The target is a DUF4352 domain-containing protein from Enterococcus, possibly just one domain of the full protein. The site is a patch of strands, loops and a little helix, where exposed hydrophobic side chains lie among acidic ones.

Target sequence: MKKTIGLFVAGIACFWGLSACGTTHSTTTTSTSTASHTQKKAESLIVNGVEMTLTDFGEKTLLDTNQKKQTIYSVHVKGKNVSADMKGLGAIDFLLKTDKGEQTINMDFASFGDEMDKGETIEGDLYFQLKKGETPKAIEYKPTDKVMYSWKIDDQK

The starting design is a helical minibinder of 65 residues: SRRYRFIFFLSNNPELAELYEEFESEYEKYLEKYENGEMSERQYDYNIDKLYEQAYRKYQEILAQ

All the structures and binding effects here are computational predictions, not measurements.

At the start, the binder's helix 2 lies against the target's M107 and I92, while helix 3 runs from the target's D114 past D93 to the loop around T144. Each candidate applies one or more mutations to the baseline, meaning the best design so far. Mutated positions always belong to the binder.

The first candidate, E24->R, is expected to be a much weaker binder. E24, on helix 2, has no stable contact with the target, yet reversing its charge leaves the complex without a reliable pose. The contacts don't explain this.

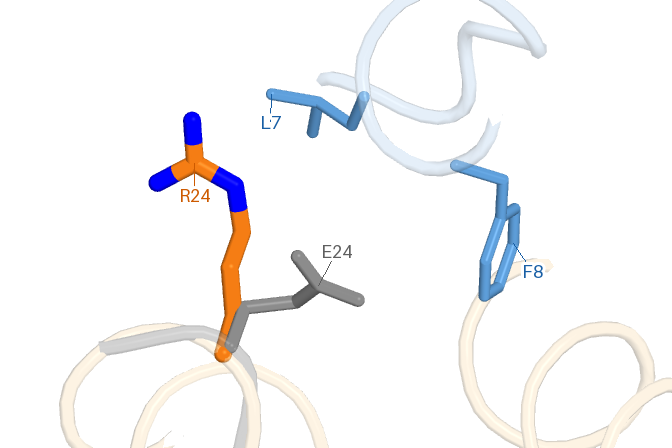
E24->R overlaid on the baseline pose near the target's L7 and F8, with the old side chain gray, the new one orange and target residues blue. Dashes in these pictures mark polar contacts in a single prediction; only those that persist from model to model count as bonds in the text.

E24->L + K29->R + Y46->L is predicted to bind far more weakly, and no dependable pose emerges. In the baseline, K29 on helix 2 rests on the target's M107 and pairs with its D108. Y46 on helix 3 covers the target's G88, L89 and G113 to E115, hydrogen bonding to D93 and the L89 backbone. Leucine has neither the ring nor the hydroxyl for that job, so it is a likely suspect among these changes.

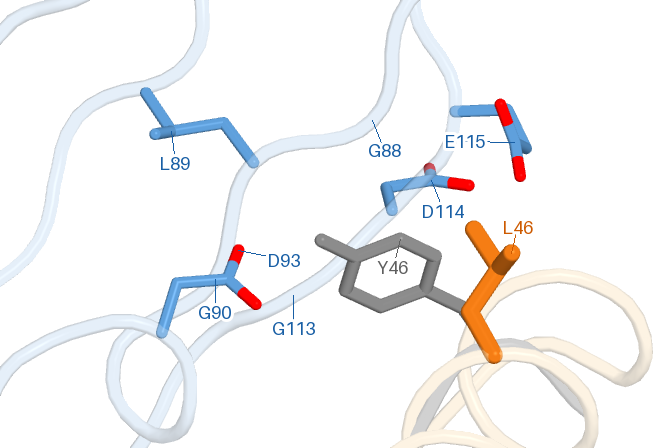
Y46->L overlaid on the baseline pose, among the target's G88 to G90, D93 and G113 to E115.

F8->M + Y20->A + Y46->L is also expected to hurt badly, again with no trustworthy pose. The binder's F8 (helix 1) and Y20 (helix 2) only graze the target's F8 and K2, respectively. The recurring loss of Y46 looks more important, although the other mutations could disturb the binder's own fold.

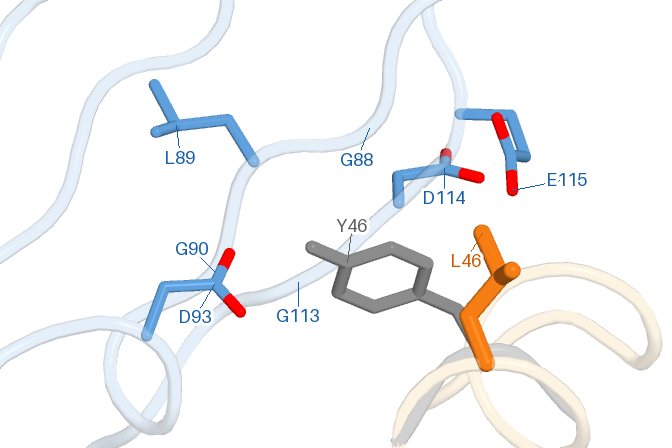
Y46->L set into the baseline pose beside the target's L89, D93 and D114.

E26->F + R42->K is predicted to boost binding greatly. On helix 2, E26 touches only the target's M107, whereas F26 reaches I92, I105 and M107. An aromatic ring plausibly suits that greasy patch better than a carboxylate. On helix 3, K42 keeps the salt bridge to the target's D114 and adds a hydrogen bond to the E115 backbone. The binder also shifts, bringing its Q54 onto the target's I92 and its R57 into a hydrogen bond with the P143 backbone. Neither mutation can take sole credit, and both go into the new baseline.

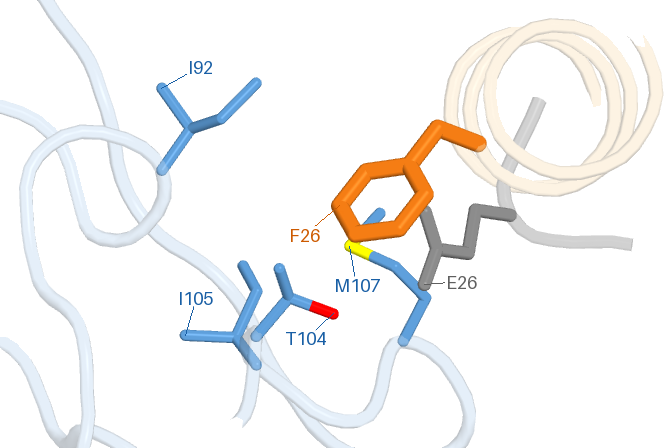
E26->F beside the target's I92, T104, I105 and M107.

With K29->D, the design is expected to be a far weaker binder. D29 still touches the target's M107, but it puts a negative charge beside D108, where lysine makes a salt bridge. Repulsion is the likely cause. As the pose moves, the binder's Y30 comes off the target's I92, and its K33 and R57 lose hydrogen bonds to the target's backbone at F109 and P143.

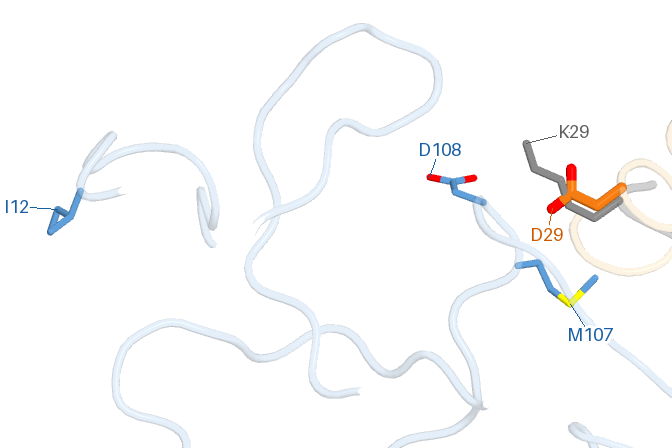
K29->D with the target's I12, M107 and D108.

Q43->Y + Y46->F is predicted to diminish binding sharply, leaving no credible pose. Q43, on helix 3, sits against the target's D114, where a large ring may not fit. Phenylalanine at 46 keeps the ring but lacks the hydroxyl needed for side-chain hydrogen bonds to the target's D93 and L89 backbone. Either change could be responsible.

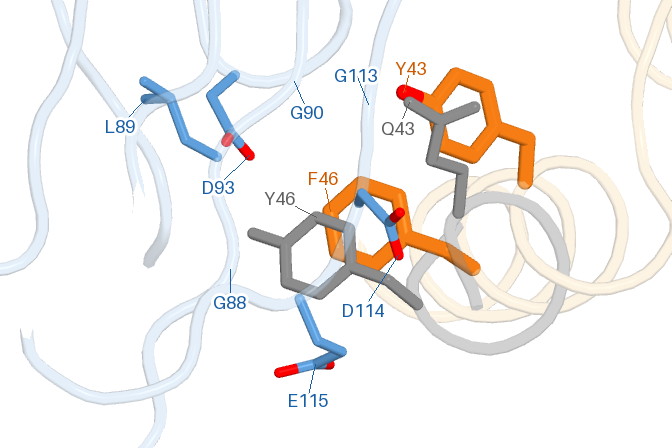
Q43->Y + Y46->F overlaid on the baseline pose near the target's L89, D93 and G113 to E115.

K42->G is expected to hurt. The salt bridge to the target's D114 and the hydrogen bond to its E115 backbone disappear, and glycine only brushes D114 in a shifted pose. This single mutation suggests that a long, positive side chain is useful here, though glycine may also loosen the helix.

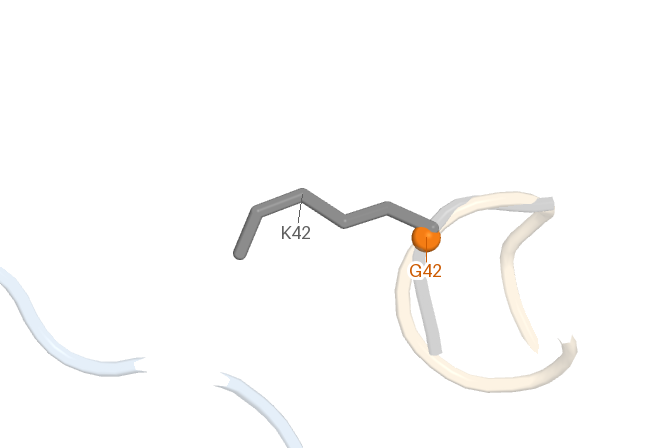
K42->G with the old binder overlaid on the new pose, and no target residue near enough to draw.

The S11->Q + L51->I candidate is predicted to bind more weakly. On helix 1, position 11 loses only a glancing contact with the target's K2. On helix 3, L51 lies against the target's I92, which I51 hardly reaches once the pose adjusts. Isoleucine branches closer to the backbone, so a poorer fit is plausible, but it isn't tested alone.

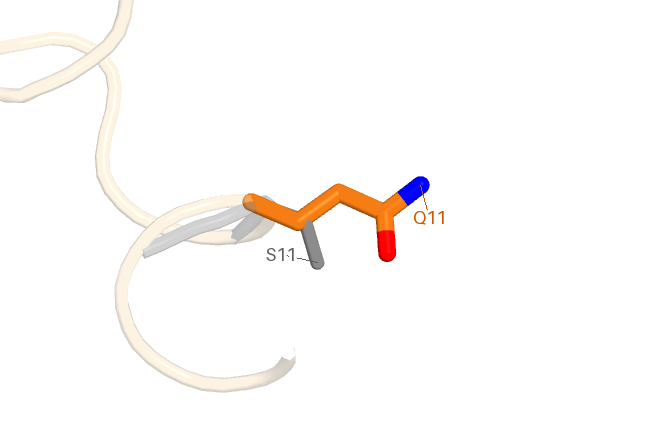
S11->Q with the old binder overlaid on the new pose, and no target residue within drawing range.

E22->R + E28->H + N47->T is expected to hurt severely, and the binder's placement becomes uncertain. On helix 2, E22 skims the target's T104 and E28 has no regular partner. N47, on helix 3, lightly touches the target's F112 and G113. Such thin contacts don't account for so large a drop.

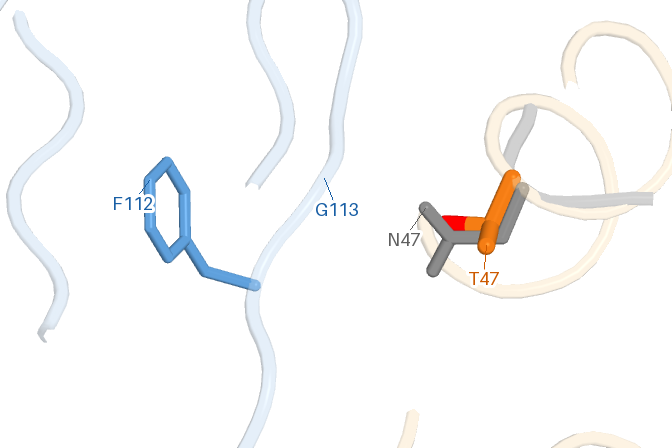
N47->T overlaid on the baseline pose next to the target's F112 and G113.

For K33->Q + Q43->N + E61->A, binding is predicted to diminish greatly, with no reliable pose. In the baseline, K33 on helix 2 hydrogen bonds to the target's backbone at M107 and F109, Q43 leans on its D114, and E61 on helix 3 grazes its K142 and D145. Shorter side chains might fall short of these partners, but their effects can't be separated.

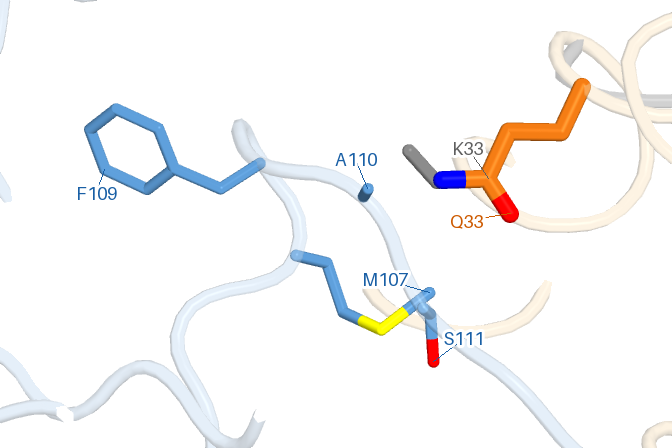
K33->Q overlaid on the baseline pose near the target's M107, F109, A110 and S111.

E24->R, now on the baseline carrying F26 and K42, is predicted to leave binding about the same. A faint contact with the target's T4 goes and the pose shifts, so the mutation is not kept. The contrast with the first candidate may mean that the starting pose is simply easier to upset.

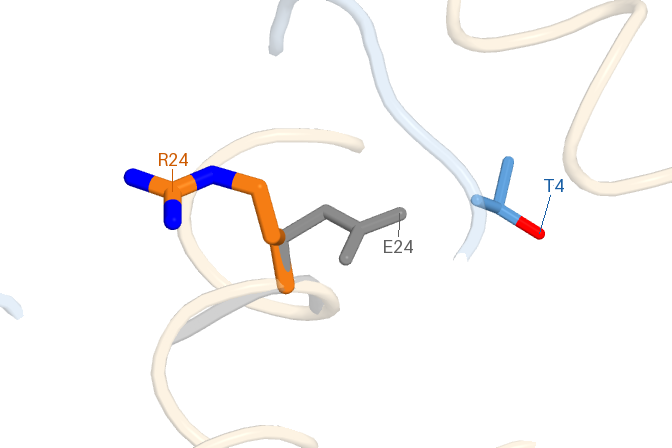
E24->R near the target's T4, with the old binder overlaid on the new pose.

K50->Q is predicted to bind more tightly and becomes the baseline. K50, on helix 3, lies on the target's I92, forms a salt bridge with D93 and hydrogen bonds to the P143 backbone. Q50 keeps all these partners, with a neutral hydrogen bond replacing the salt bridge. An amide may be easier to bury beside I92 than a charge. In the adjusted pose, the binder's Q43 gains contact with the target's G113, while its R57 loses the bond to P143 and comes near the like-charged K142.

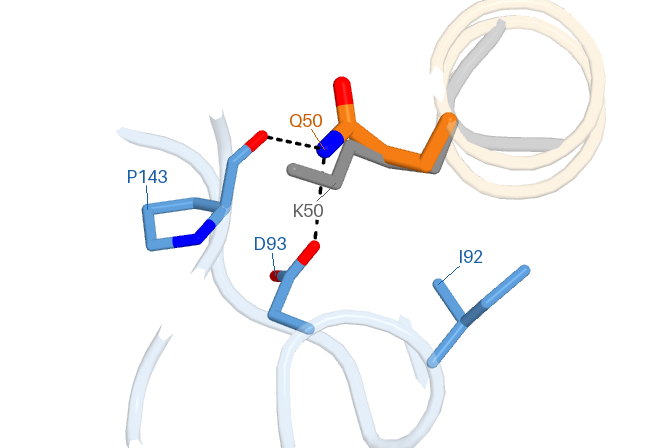
K50->Q with the target's I92, D93 and P143, the old binder overlaid on the new pose.

E24->L is expected to make little difference. The pose moves, but neither glutamate nor leucine engages the target consistently, so the added hydrophobic surface apparently has nothing to bury against. The baseline keeps E24.

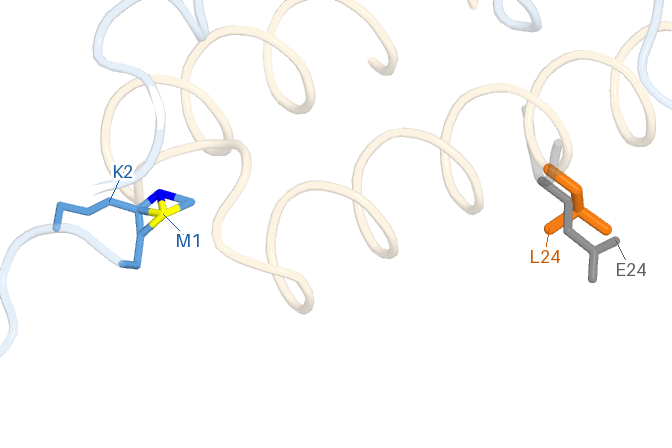
E24->L with the target's M1 and K2.

E22->Y + K42->I + Y46->F is expected to be a much weaker binder, and its pose can't be trusted. In the baseline, E22 hydrogen bonds to the target's T104, K42 engages its D114 and E115, and Y46 bonds to its D93 and L89. The candidate removes the carboxylate, the positive charge and the hydroxyl together, so any of them could matter.

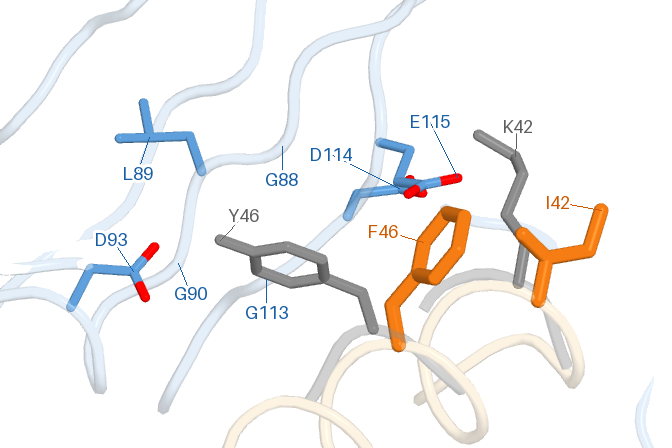
K42->I + Y46->F overlaid on the baseline pose near the target's L89, D93, D114 and E115.

Predicted binding is essentially unchanged by E28->R. Although the pose shifts, this helix 2 position has no lasting target contact with either charge, which probably explains the indifference. The baseline stays as it is.

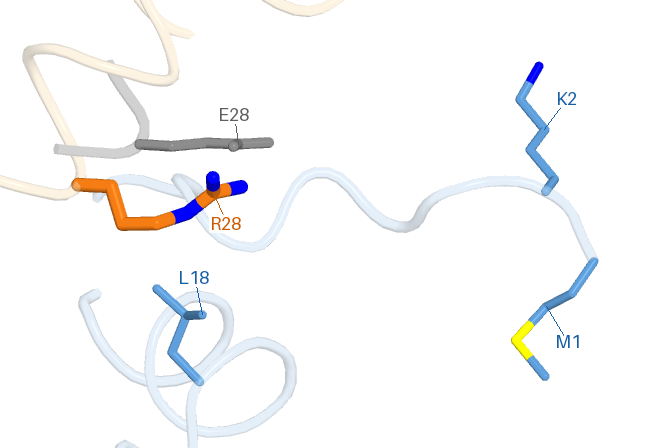
E28->R with the target's M1, K2 and L18.

F26->M + K29->Q + L51->F is predicted to diminish binding substantially. M26 holds the target's M107 but loses I92 and I105, Q29 stays on M107 without the salt bridge to D108, and F51 scarcely meets I92. In the shifted pose, the binder's Y30 also leaves the target's I92, and its Q43 leaves G113. The common thread, and a reasonable explanation, is that I92 loses much of its cover.

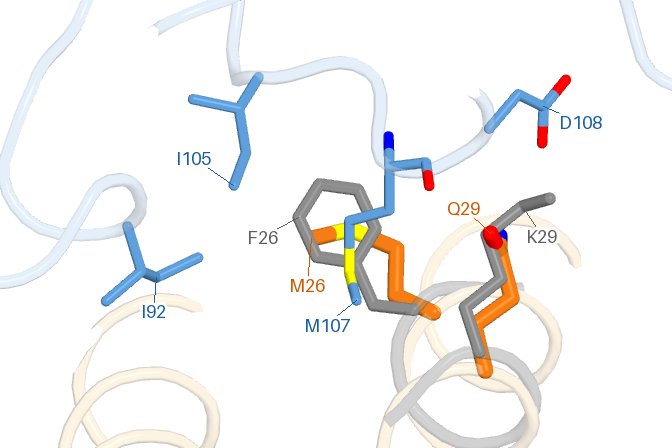
F26->M + K29->Q with the target's I92, I105, M107 and D108, the old binder overlaid on the new pose.

Y30->F + K42->R + Q43->A is expected to bind about as well as the baseline and is not adopted. On helix 2, F30 covers the target's I92 and M107 as tyrosine does, so that hydroxyl seems dispensable. With the pose shifted, R42 keeps the target's D114 and E115 and adds salt bridges to D117 and E120. A43 loses the target's G113 but still touches D114, bonding to it through the binder's backbone. Gains and losses may cancel, and extra salt bridges evidently don't guarantee a better prediction.

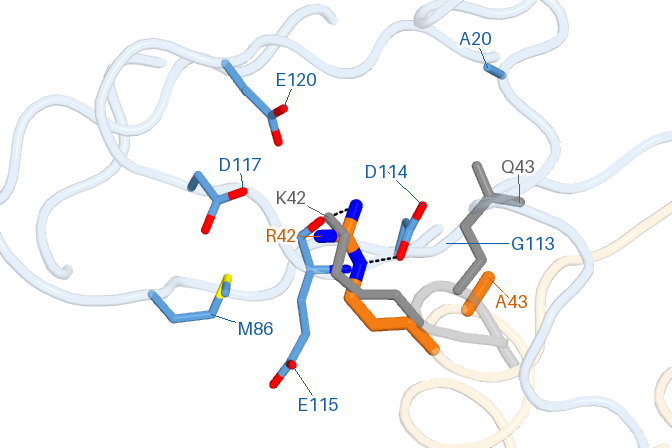
K42->R + Q43->A with the target's G113 to E115, D117 and E120.

F26->G + Q43->M is predicted to bind far more weakly, with no convincing pose. Glycine removes the ring that covers the target's I92, I105 and M107, and tends to destabilize helices. Methionine can't reproduce the side-chain hydrogen bonding of glutamine near the target's D114. Both probably carry a cost, though neither is isolated.

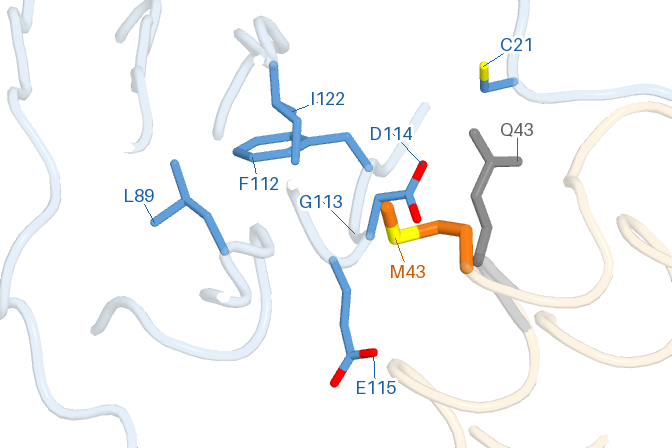
Q43->M overlaid on the baseline pose near the target's L89 and F112 to E115.

K33->L + K42->R + Q43->S is expected to help, and all three mutations carry forward. K33 by now only grazes the target's F109 and A110, and L33 has no stable contact. R42 bridges to the target's D114 and E120, lies against E115 and bonds to its backbone. S43 hydrogen bonds to the target's G113 backbone, which alanine does not, while its own backbone bonds to D114. That may be the advantage over the A43 candidate, but positions 30 and 33 differ too. The pose shifts, and the binder's K29 gives up its salt bridge to the target's D108.

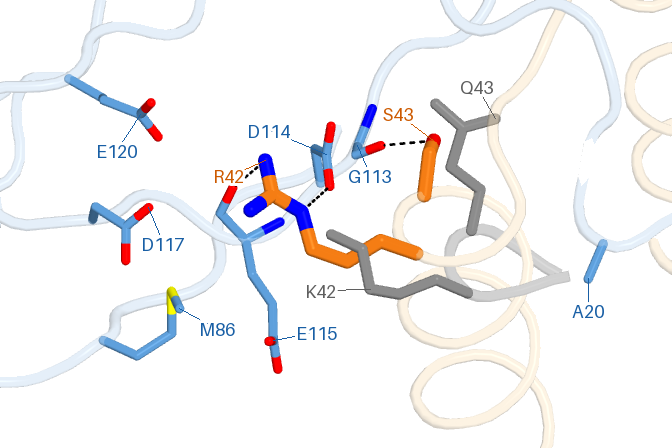
K42->R + Q43->S with the target's G113 to E115, D117 and E120.

That candidate is the best overall, with a confidently modelled interface, and it is expected to be a much stronger binder than the start. It carries E26->F + K33->L + Q43->S + K50->Q, with position 42 back at its original arginine.

Final sequence: SRRYRFIFFLSNNPELAELYEEFESFYEKYLELYENGEMSERSYDYNIDQLYEQAYRKYQEILAQ

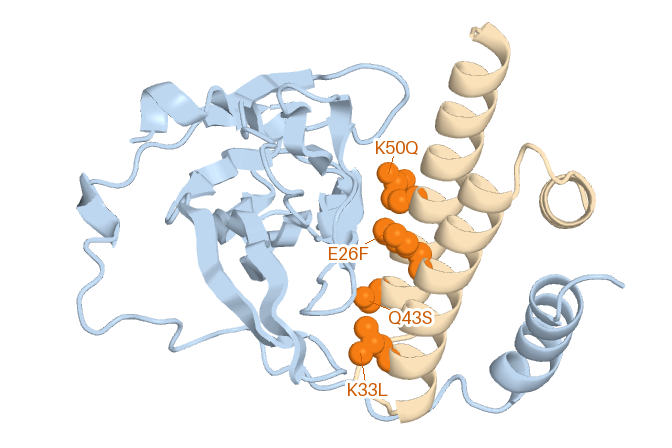
The whole final complex, with the target pale blue, the binder pale orange and the side chains that differ from the start as orange spheres.

For this target, the predictions favor hydrophobic cover over its I92, I105 and M107. On the binder, that means phenylalanine at 26, an aromatic ring at 30 and leucine at 51. They also favor keeping Y46, whose ring lies across the target's strands and whose hydroxyl can bond to D93 and the L89 backbone. Every candidate that replaces it loses a reliable pose, though always alongside other mutations.

Around that core, the favored side chains are polar: arginine or lysine at 42 facing the target's D114, serine or glutamine at 43 beside its G113, and neutral glutamine at 50 between its D93 and P143. Binder positions 24 and 28 offer no predicted gain with the residues tried.

The clearest things to avoid are aspartate at 29, next to the target's D108, and glycine at 42. Since the best design does without the D108 salt bridge, avoiding repulsion there seems to matter more than forming the pair. With less certainty, the predictions also disfavor shrinking F26, reshaping L51 or putting a bulky hydrophobic residue at 43.